# Replacements in a minibinder against a pectinesterase inhibitor domain

A tyrosine, flanked in sequence by a glutamate and an arginine, marks one edge of a largely hydrophobic patch on the target, a helical pectinesterase inhibitor domain from Pentapetalae. The binder is a 77-residue miniprotein. Every structure and outcome here is a computed prediction, and none is a laboratory measurement.

Target sequence: MTNTRCHTRHLLENKRLDPYIKQCLEDCLELYSDALPYVRQAIKEYRAKNYVDANIHISAAMDASTTCENGFKEKKGVVSPLTKRNKNTFQLSAIALSIMNMVG

Starting binder sequence: MSEEERMANYRFKNVKKNEHKFSEEEKEFVEMLYDQYENGGDIIAYLAELLLMIWADKNHPEIFKEFEEEEEEEEEE

Computed backbone of the complex, before any changes:
């Protein structure tokens, strides 16, 4: 856990990058930095049975992943180094929202 | 270790203790969540914990009852 600083920040430090990829990585770093506290809050909200607020904050994390990936996709031929992380974030968020929205 | 991390570890440990109660599809799902928790990074790890909580409440609500009961006994002793 202690070495899981944003993978995006590590990528920005290691290699000479295509300027477009670098800008996308910087944008994604901000998006995920903003989304992280929302997910931590959603855990607390879910435990408190505040499902409305938990839903809102999980949705914000899902939106961060799509916004990050879409930035890479706007330029043809660019391969995102974050596609796996974006996909995992989106899928976990979407499944969580789907289960929470089921009528029990 | 933070309180948040300690609680997440306890949830995953309790679910893993109860894997014998799961279908093969459920075992695959839980294993995926555990992998995301261990290897995914900060936001992915938190999402994996949250999804585990939501999934368990809907599919195996007794699991978290067992966890809560163990924690209460430790506090009293």
């Amino acid at each position: 856990m202690t070495n899981t600083r944003c993978h995006t920040r590590h990528l920005l430090e290691n290699k000479r990058l295509d300027p477009y990829i670098k800008q996308c990585l910087e944008d994604c770093l901000e998006l995920y930095s903003d989304a992280l506290p929302y997910v931590r809050q959603a855990i607390k909200e879910y435990r408190a049975k505040n499902y409305v607020d938990a839903n809102i904050h999980i949705s914000a994390a899902m939106d961060a992943s799509t916004t990050c990936e879409n930035g890479f996709k706007e330029k043809k031929g660019v391969v995102s180094p974050l596609t796996k992380r974006n996909k995992n974030t989106f899928q976990l968020s979407a499944i969580a929202l789907s289960i929470m929205n089921m009528v029990g | 270790m933070s309180e948040e991390e300690r609680m997440a570890n306890y949830r995953f440990k309790n679910v893993k203790k109860n894997e014998h109660k799961f279908s093969e599809e459920e075992k695959e799902f839980v294993e995926m969540l555990y992998d995301q928790y261990e290897n995914g990074g900060d936001i992915i790890a938190y999402l994996a914990e949250l999804l585990l909580m939501i999934w368990a409440d809907k599919n195996h609500p007794e699991i978290f009852k067992e966890f809560e009961e163990e924690e209460e006994e430790e506090e009293e002793e």

The tyrosine is target Tyr46. The binder's third helix lies across the patch, from target Tyr32 and Leu36 to Tyr46 and Ile99, while its second helix covers target Leu92 and Ile95. Each variant is built on, and compared with, the best design so far, called the parent.

## G41M/M53N/W55L

With G41M/M53N/W55L, the binder is predicted to hold the target far more loosely. Binder Met41 reaches target Thr2, Asn3, Thr4, His7 and Arg85, where glycine made little contact. However, Asn53 gives up methionine's packing on target Ile43, Tyr46 and Arg47, and Leu55 loses tryptophan's contact with target Ile99. The lost hydrophobic cover may outweigh the gain.

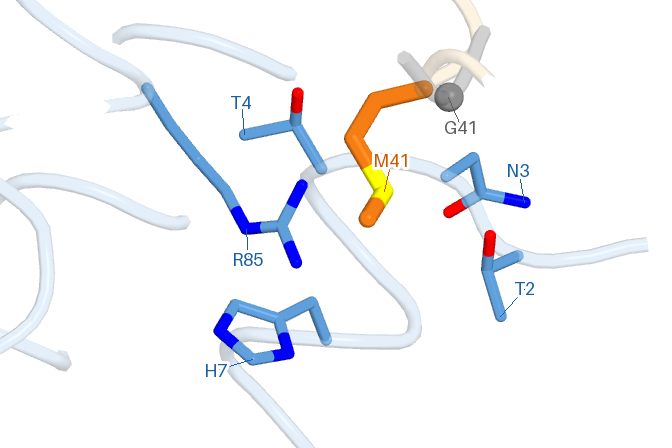
G41M beside target Thr2, Asn3, Thr4, His7 and Arg85, with the old side chain gray, the new one orange and target residues blue. Dashes in these pictures mark polar contacts in a single prediction; only those that persist from model to model count as bonds in the text.

## G41A/D42Q/L51M

In variant G41A/D42Q/L51M, predicted binding is greatly diminished. Binder Ala41 only grazes target Arg85, Gln42 keeps its contact with target Leu36, and Met51 covers target Leu92, Ile95 and Ala96 as leucine did. Some packing is lost elsewhere, including binder Trp55 on target Ile99, but the replaced residues' own contacts do not explain the drop.

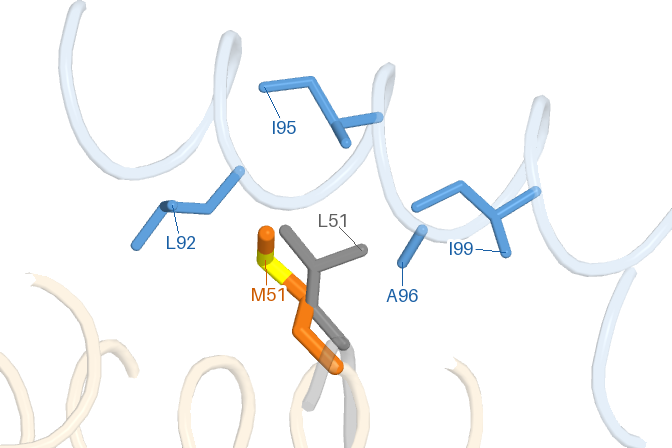
L51M with target Leu92, Ile95, Ala96 and Ile99.

## L50A

The modelled interaction with the L50A variant is essentially unaffected. Binder Leu50 packs on target Ala42, Ile43, Tyr46 and Ile58, whereas alanine reaches only Ile43. New contacts from binder Glu49 to target Ile43 and binder Phe64 to target Tyr46 may compensate.

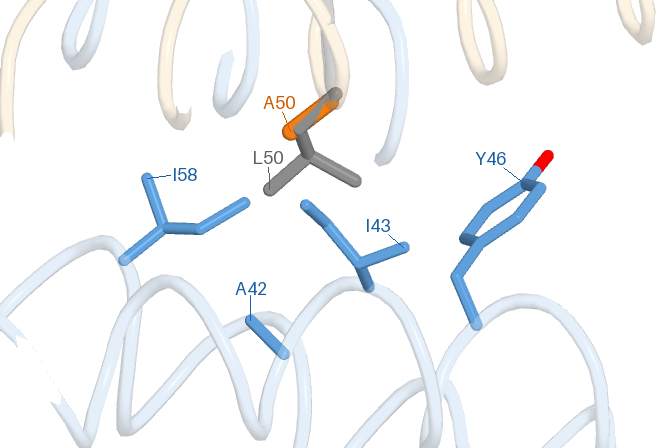
L50A with target Ala42, Ile43, Tyr46 and Ile58.

## G40Y/L51Q/I54M

G40Y/L51Q/I54M is predicted to be strongly detrimental to binding. Binder Tyr40 adds hydrogen bonds to target Asn3 and Lys84, and Met54 keeps isoleucine's partners. Binder Gln51 hydrogen-bonds to the backbone of target Leu92 but packs only on Ile95, while binder Phe29 and Met32 lose their target contacts. A polar amide may suit this greasy surface poorly, though its effect is not isolated.

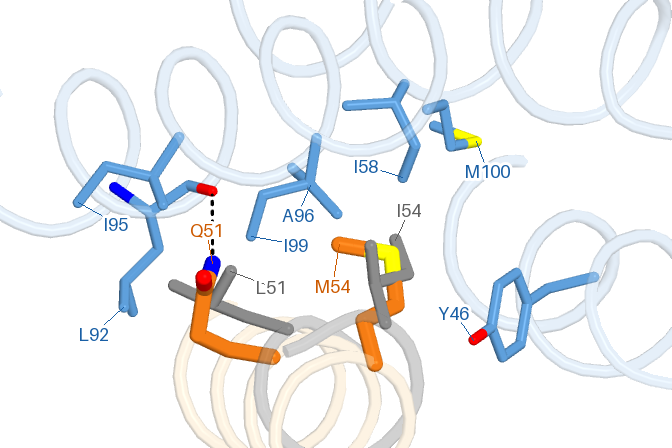
I54M and L51Q with target Tyr46, Leu92, Ile95, Ala96, Ile99 and Met100.

## F29L

The F29L variant shows much poorer predicted binding. Binder Phe29 rests on target Ile95, while leucine makes no lasting contact, and binder Ile44, Leu50 and Trp55 also lose packing. Since this is a lone replacement, the ring appears important, perhaps both for its reach and for supporting the neighbouring helix.

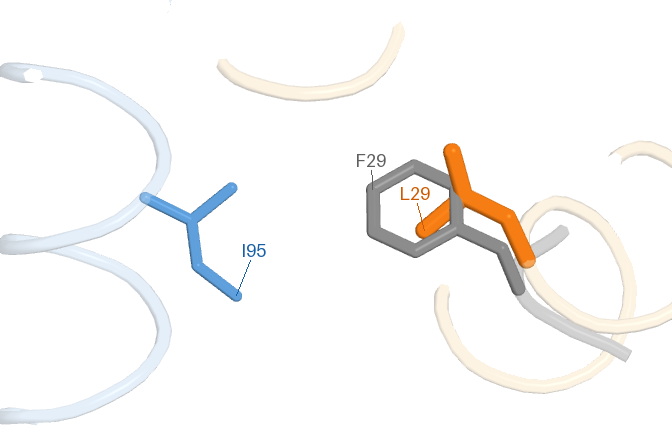
F29L with target Ile95.

## A45S/L51A/A56L

With A45S/L51A/A56L, predicted binding stays about level. Binder positions 45 and 56 have no stable target contact before or after. Ala51 only brushes target Ile95 and Ala96, giving up leucine's packing, while binder Lys58 gains target Met100 and binder Glu68 pairs with target Arg47. In this combination, the bulk of binder Leu51 seems dispensable.

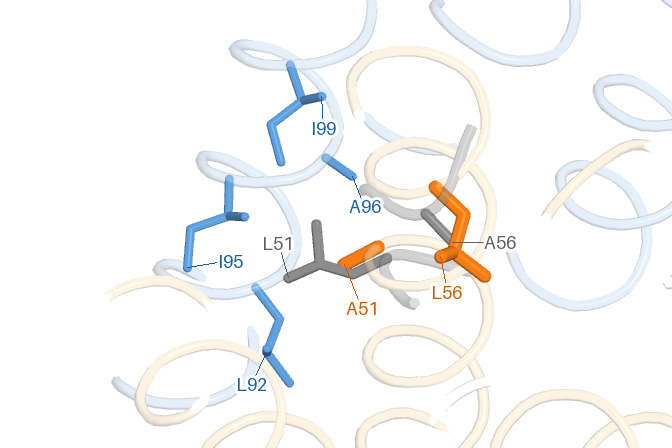
L51A and A56L with target Leu92, Ile95, Ala96 and Ile99.

## Q36N

With Q36N, the binder is expected to bind much as the parent does. The shorter amide keeps its packing on target Leu92 but loses glutamine's hydrogen bond and packing with target Asn88. That bond therefore seems to contribute little.

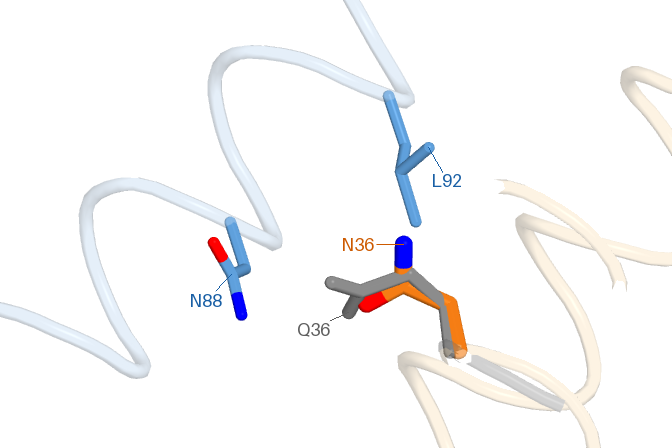
Q36N with target Asn88 and Leu92.

## E4Q/I43M/L47I

In variant E4Q/I43M/L47I, computed binding is sharply reduced. Neutral binder Gln4 cannot keep glutamate's salt bridge with target Arg40. Binder Met43 retains isoleucine's partners, while Ile47 holds target Val39 and Leu92 but loses Thr89. The missing charge and the altered branching are both plausible causes.

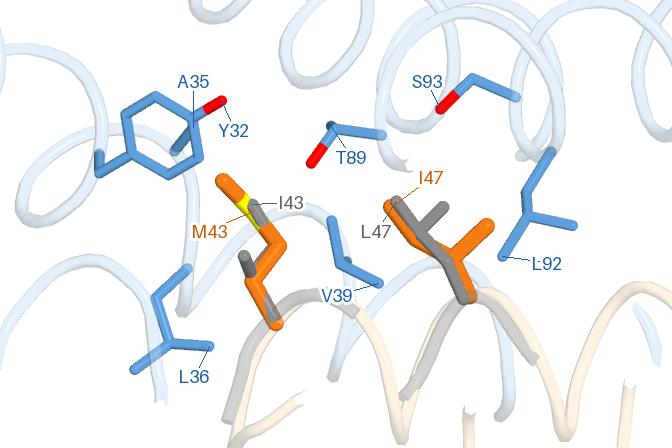
I43M and L47I with target Tyr32, Ala35, Leu36, Val39, Thr89 and Leu92.

## A48V

The predicted interaction with the A48V variant suffers. Binder position 48 only grazes target Leu92 with either side chain. Elsewhere, binder Glu4 loses target Arg40, Glu49 gains a salt bridge with target Arg47, and Ile44 moves from target Arg85 to Leu92. Valine, bulkier and less suited to a helix, may disturb how the binder sits.

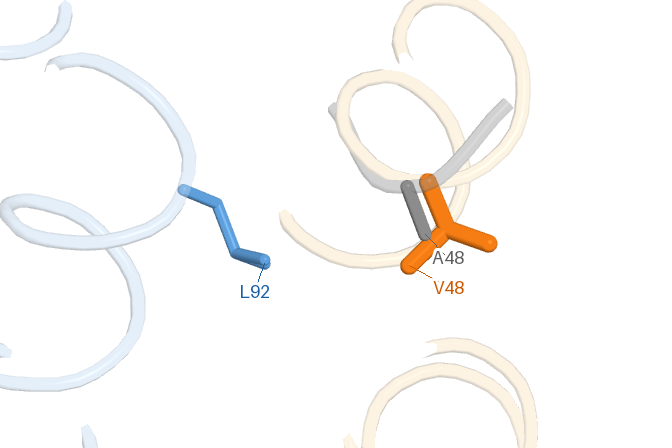
A48V with target Leu92.

## A45K

A45K is predicted to be neutral for binding. Neither side chain holds a steady contact with the target, which probably explains why a long, charged residue fits here. Binder Ile44 exchanges target Arg85 for Thr89 and Leu92 at no evident cost.

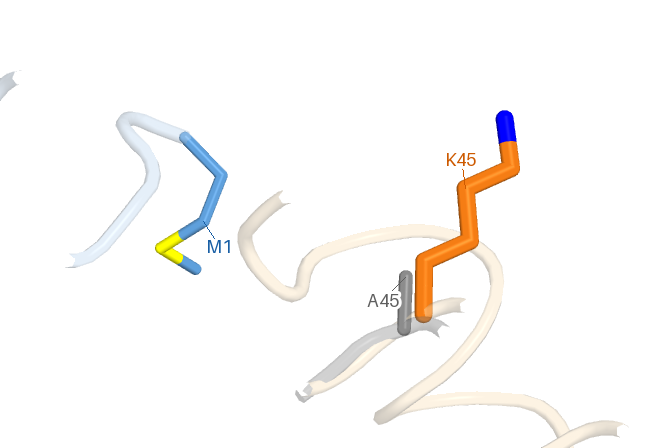
A45K with target Met1.

## Q36V/I54L/D57W

The Q36V/I54L/D57W variant shows far poorer predicted binding. In the parent, binder Gln36 and Asp57 hydrogen-bond to target Asn88 and Tyr46, respectively, and Ile54 sits among target Tyr46, Ala96, Ile99 and Met100. The variant cannot be placed reliably on the target, so its contacts offer no explanation.

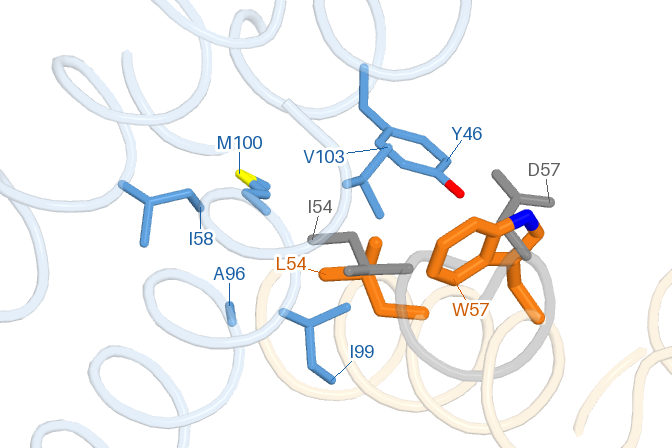
I54L and D57W with target Tyr46, Ile58, Ala96, Ile99, Met100 and Val103.

## K27R/I43V/D57H

With K27R/I43V/D57H, predicted binding goes up. Binder position 27 stays clear of the target. The smaller Val43 keeps target Tyr32 and Leu36 but releases Ala35 and Val39. Binder His57 preserves aspartate's hydrogen bond and packing with target Tyr46, which binder Phe64 now also touches. A ring may complement that tyrosine better, but no single replacement can take the credit. This variant becomes the parent.

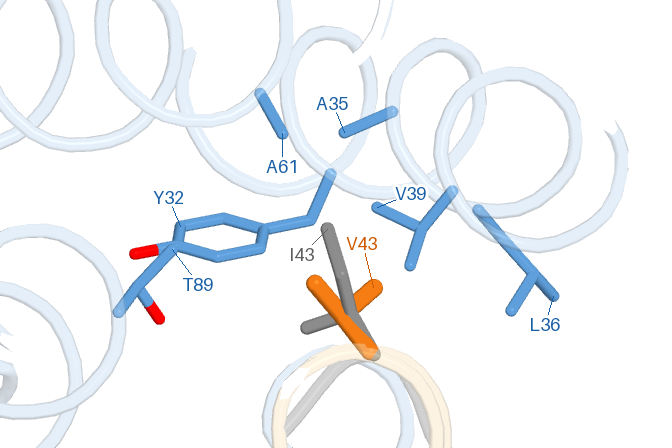
I43V with target Tyr32, Ala35, Leu36 and Val39.

## E4N/N39D/G40Y

With E4N/N39D/G40Y, the binder is predicted to grip more loosely than the new parent. Binder Asn4 forfeits the salt bridge with target Arg40, Asp39 remains at the fringe of the target's N-terminus, and Tyr40 adds packing on target Arg85. As with E4Q, removal of the charge accompanies a decline, though again alongside other replacements.

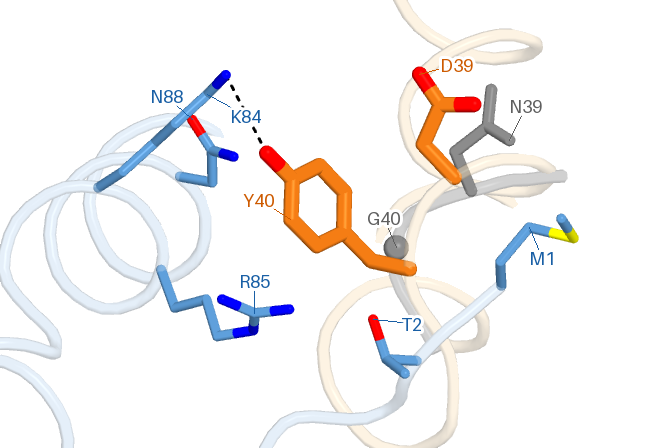
G40Y and N39D with target Met1, Thr2, Lys84, Arg85 and Asn88.

## E68L

In variant E68L, modelled binding is diminished. Binder Leu68 packs on target Arg47, which glutamate only skims, and binder Met53 loses target Ile43. An acid may suit this positively charged edge better than a hydrophobic side chain, even without close contact.

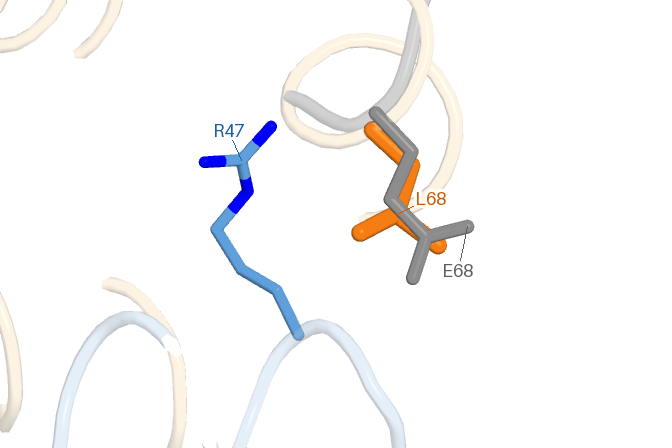
E68L with target Arg47.

## Q36W/D42E/L50V

The predicted interaction with the Q36W/D42E/L50V variant suffers badly. Binder Trp36 trades the hydrogen bond with target Asn88 for packing, Glu42 keeps the salt bridge with target Arg5, and Val50 loses target Ala42 and Tyr46. Binder Phe29, Met32 and Leu51 all lose packing on target Leu92 or Ile95. Because L50A and Q36N were tolerated in the earlier parent, crowding by tryptophan is a reasonable suspect.

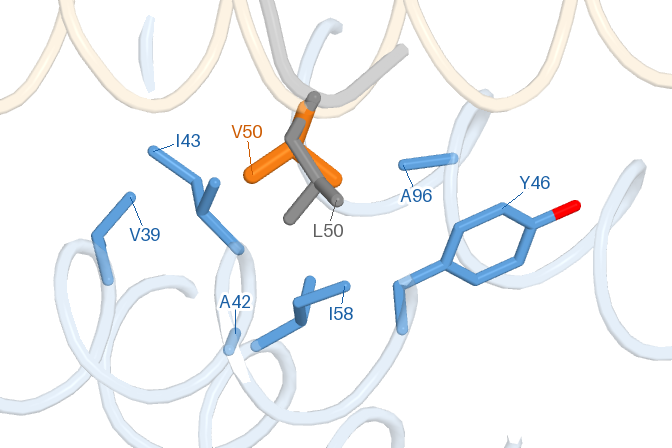
L50V with target Ala42, Ile43, Tyr46 and Ile58.

## M32Y/V43Y/Y46A

M32Y/V43Y/Y46A is predicted to be very harmful to binding. Binder Tyr32 stays on target Leu92, and binder Tyr43 spreads to target Ala35, Val39, Thr89 and the backbone of Ala61. Binder Ala46 keeps only target Val39, abandoning Leu36, Arg40 and Ile43. Losing that broad aromatic cover may be costly, as may the extra bulk at binder position 43.

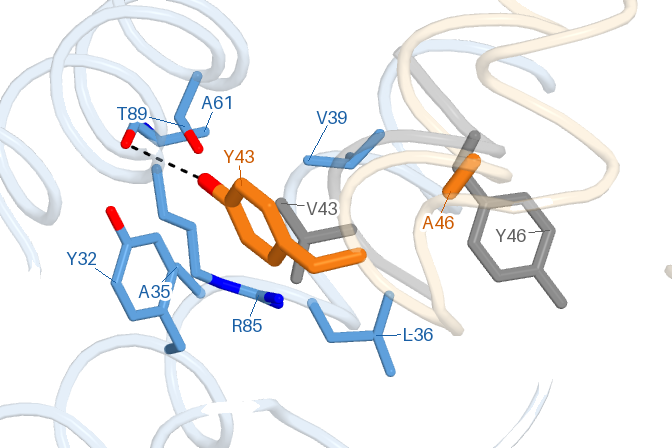
V43Y and Y46A with target Tyr32, Ala35, Leu36, Val39, Ala61 and Thr89.

## M7L

The M7L variant shows better predicted binding. Binder Met7 has no regular target contact, and leucine only brushes target Arg47. Salt bridges appear elsewhere, from binder Glu4, Glu68 and Glu75 to target Lys44, Lys49 and Arg47, respectively. The benefit is probably indirect, with leucine perhaps settling the outer helices against this basic edge. M7L is carried forward into the parent.

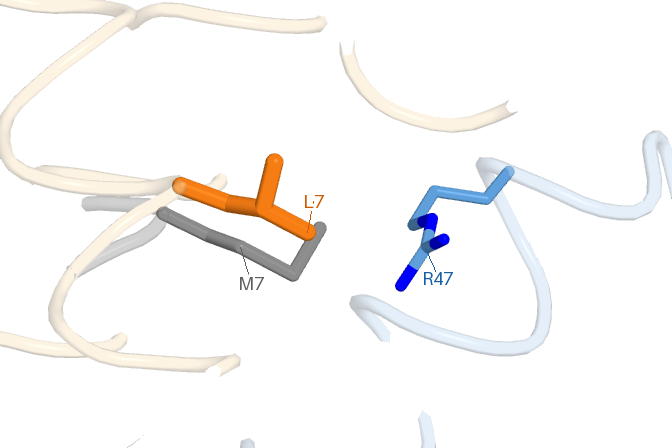
M7L with target Arg47.

## E4D/V43K/L47Y

With E4D/V43K/L47Y, predicted binding falls steeply. In the parent, binder Glu4 pairs with target Arg40 and Lys44, while Val43 and Leu47 occupy mostly hydrophobic surface. The variant has no trustworthy modelled position, so a shortened acid, a buried charge and an oversized ring all remain possible causes.

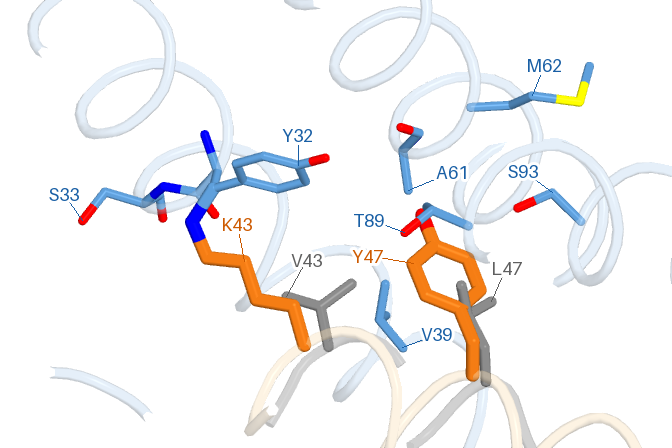
L47Y and V43K with target Tyr32, Val39, Ala61, Thr89 and Ser93.

## The best design

The best design carries M7L/K27R/I43V/D57H. It is predicted to bind far better than the starting binder, and its interface is modelled with confidence.

Final binder sequence: MSEEERLANYRFKNVKKNEHKFSEEEREFVEMLYDQYENGGDVIAYLAELLLMIWAHKNHPEIFKEFEEEEEEEEEE

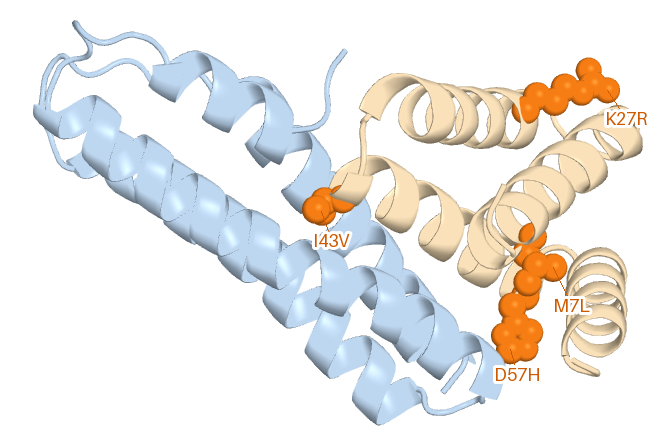
The whole final complex, with the target pale blue, the binder pale orange and side chains that differ from the start as orange spheres.

## What this target wants

The predictions favor a hydrophobic centre built on the binder's third helix. Binder Val43 covers target Tyr32 and Leu36, binder Tyr46 spans target Leu36 to Ile43, Leu47 bridges target Val39 and Leu92, and Ile54 meets target Ala96, Ile99 and Met100. From the second helix, binder Phe29 on target Ile95 has the clearest individual support. At binder position 57, the preferred design offers histidine, which both packs on and hydrogen-bonds to target Tyr46.

Around this centre, the predictions favor acids facing the target's basic residues: binder Glu4 for target Arg40 and Lys44, Asp42 for target Arg5, Glu68 for target Lys49, and Glu71 and Glu75 for target Arg47. Leucine is preferred to methionine at binder position 7. In the starting design, binder position 45 accepts polar residues, position 36 a shorter amide, and positions 50 and 51 alanine, the latter only tested in combination.

The predictions argue against leucine at binder positions 29 and 68 and valine at 48. More tentatively, since these come from combined replacements, they disfavor removing the charge at binder position 4, removing the ring at 46, and putting large or charged side chains at 43 and 47.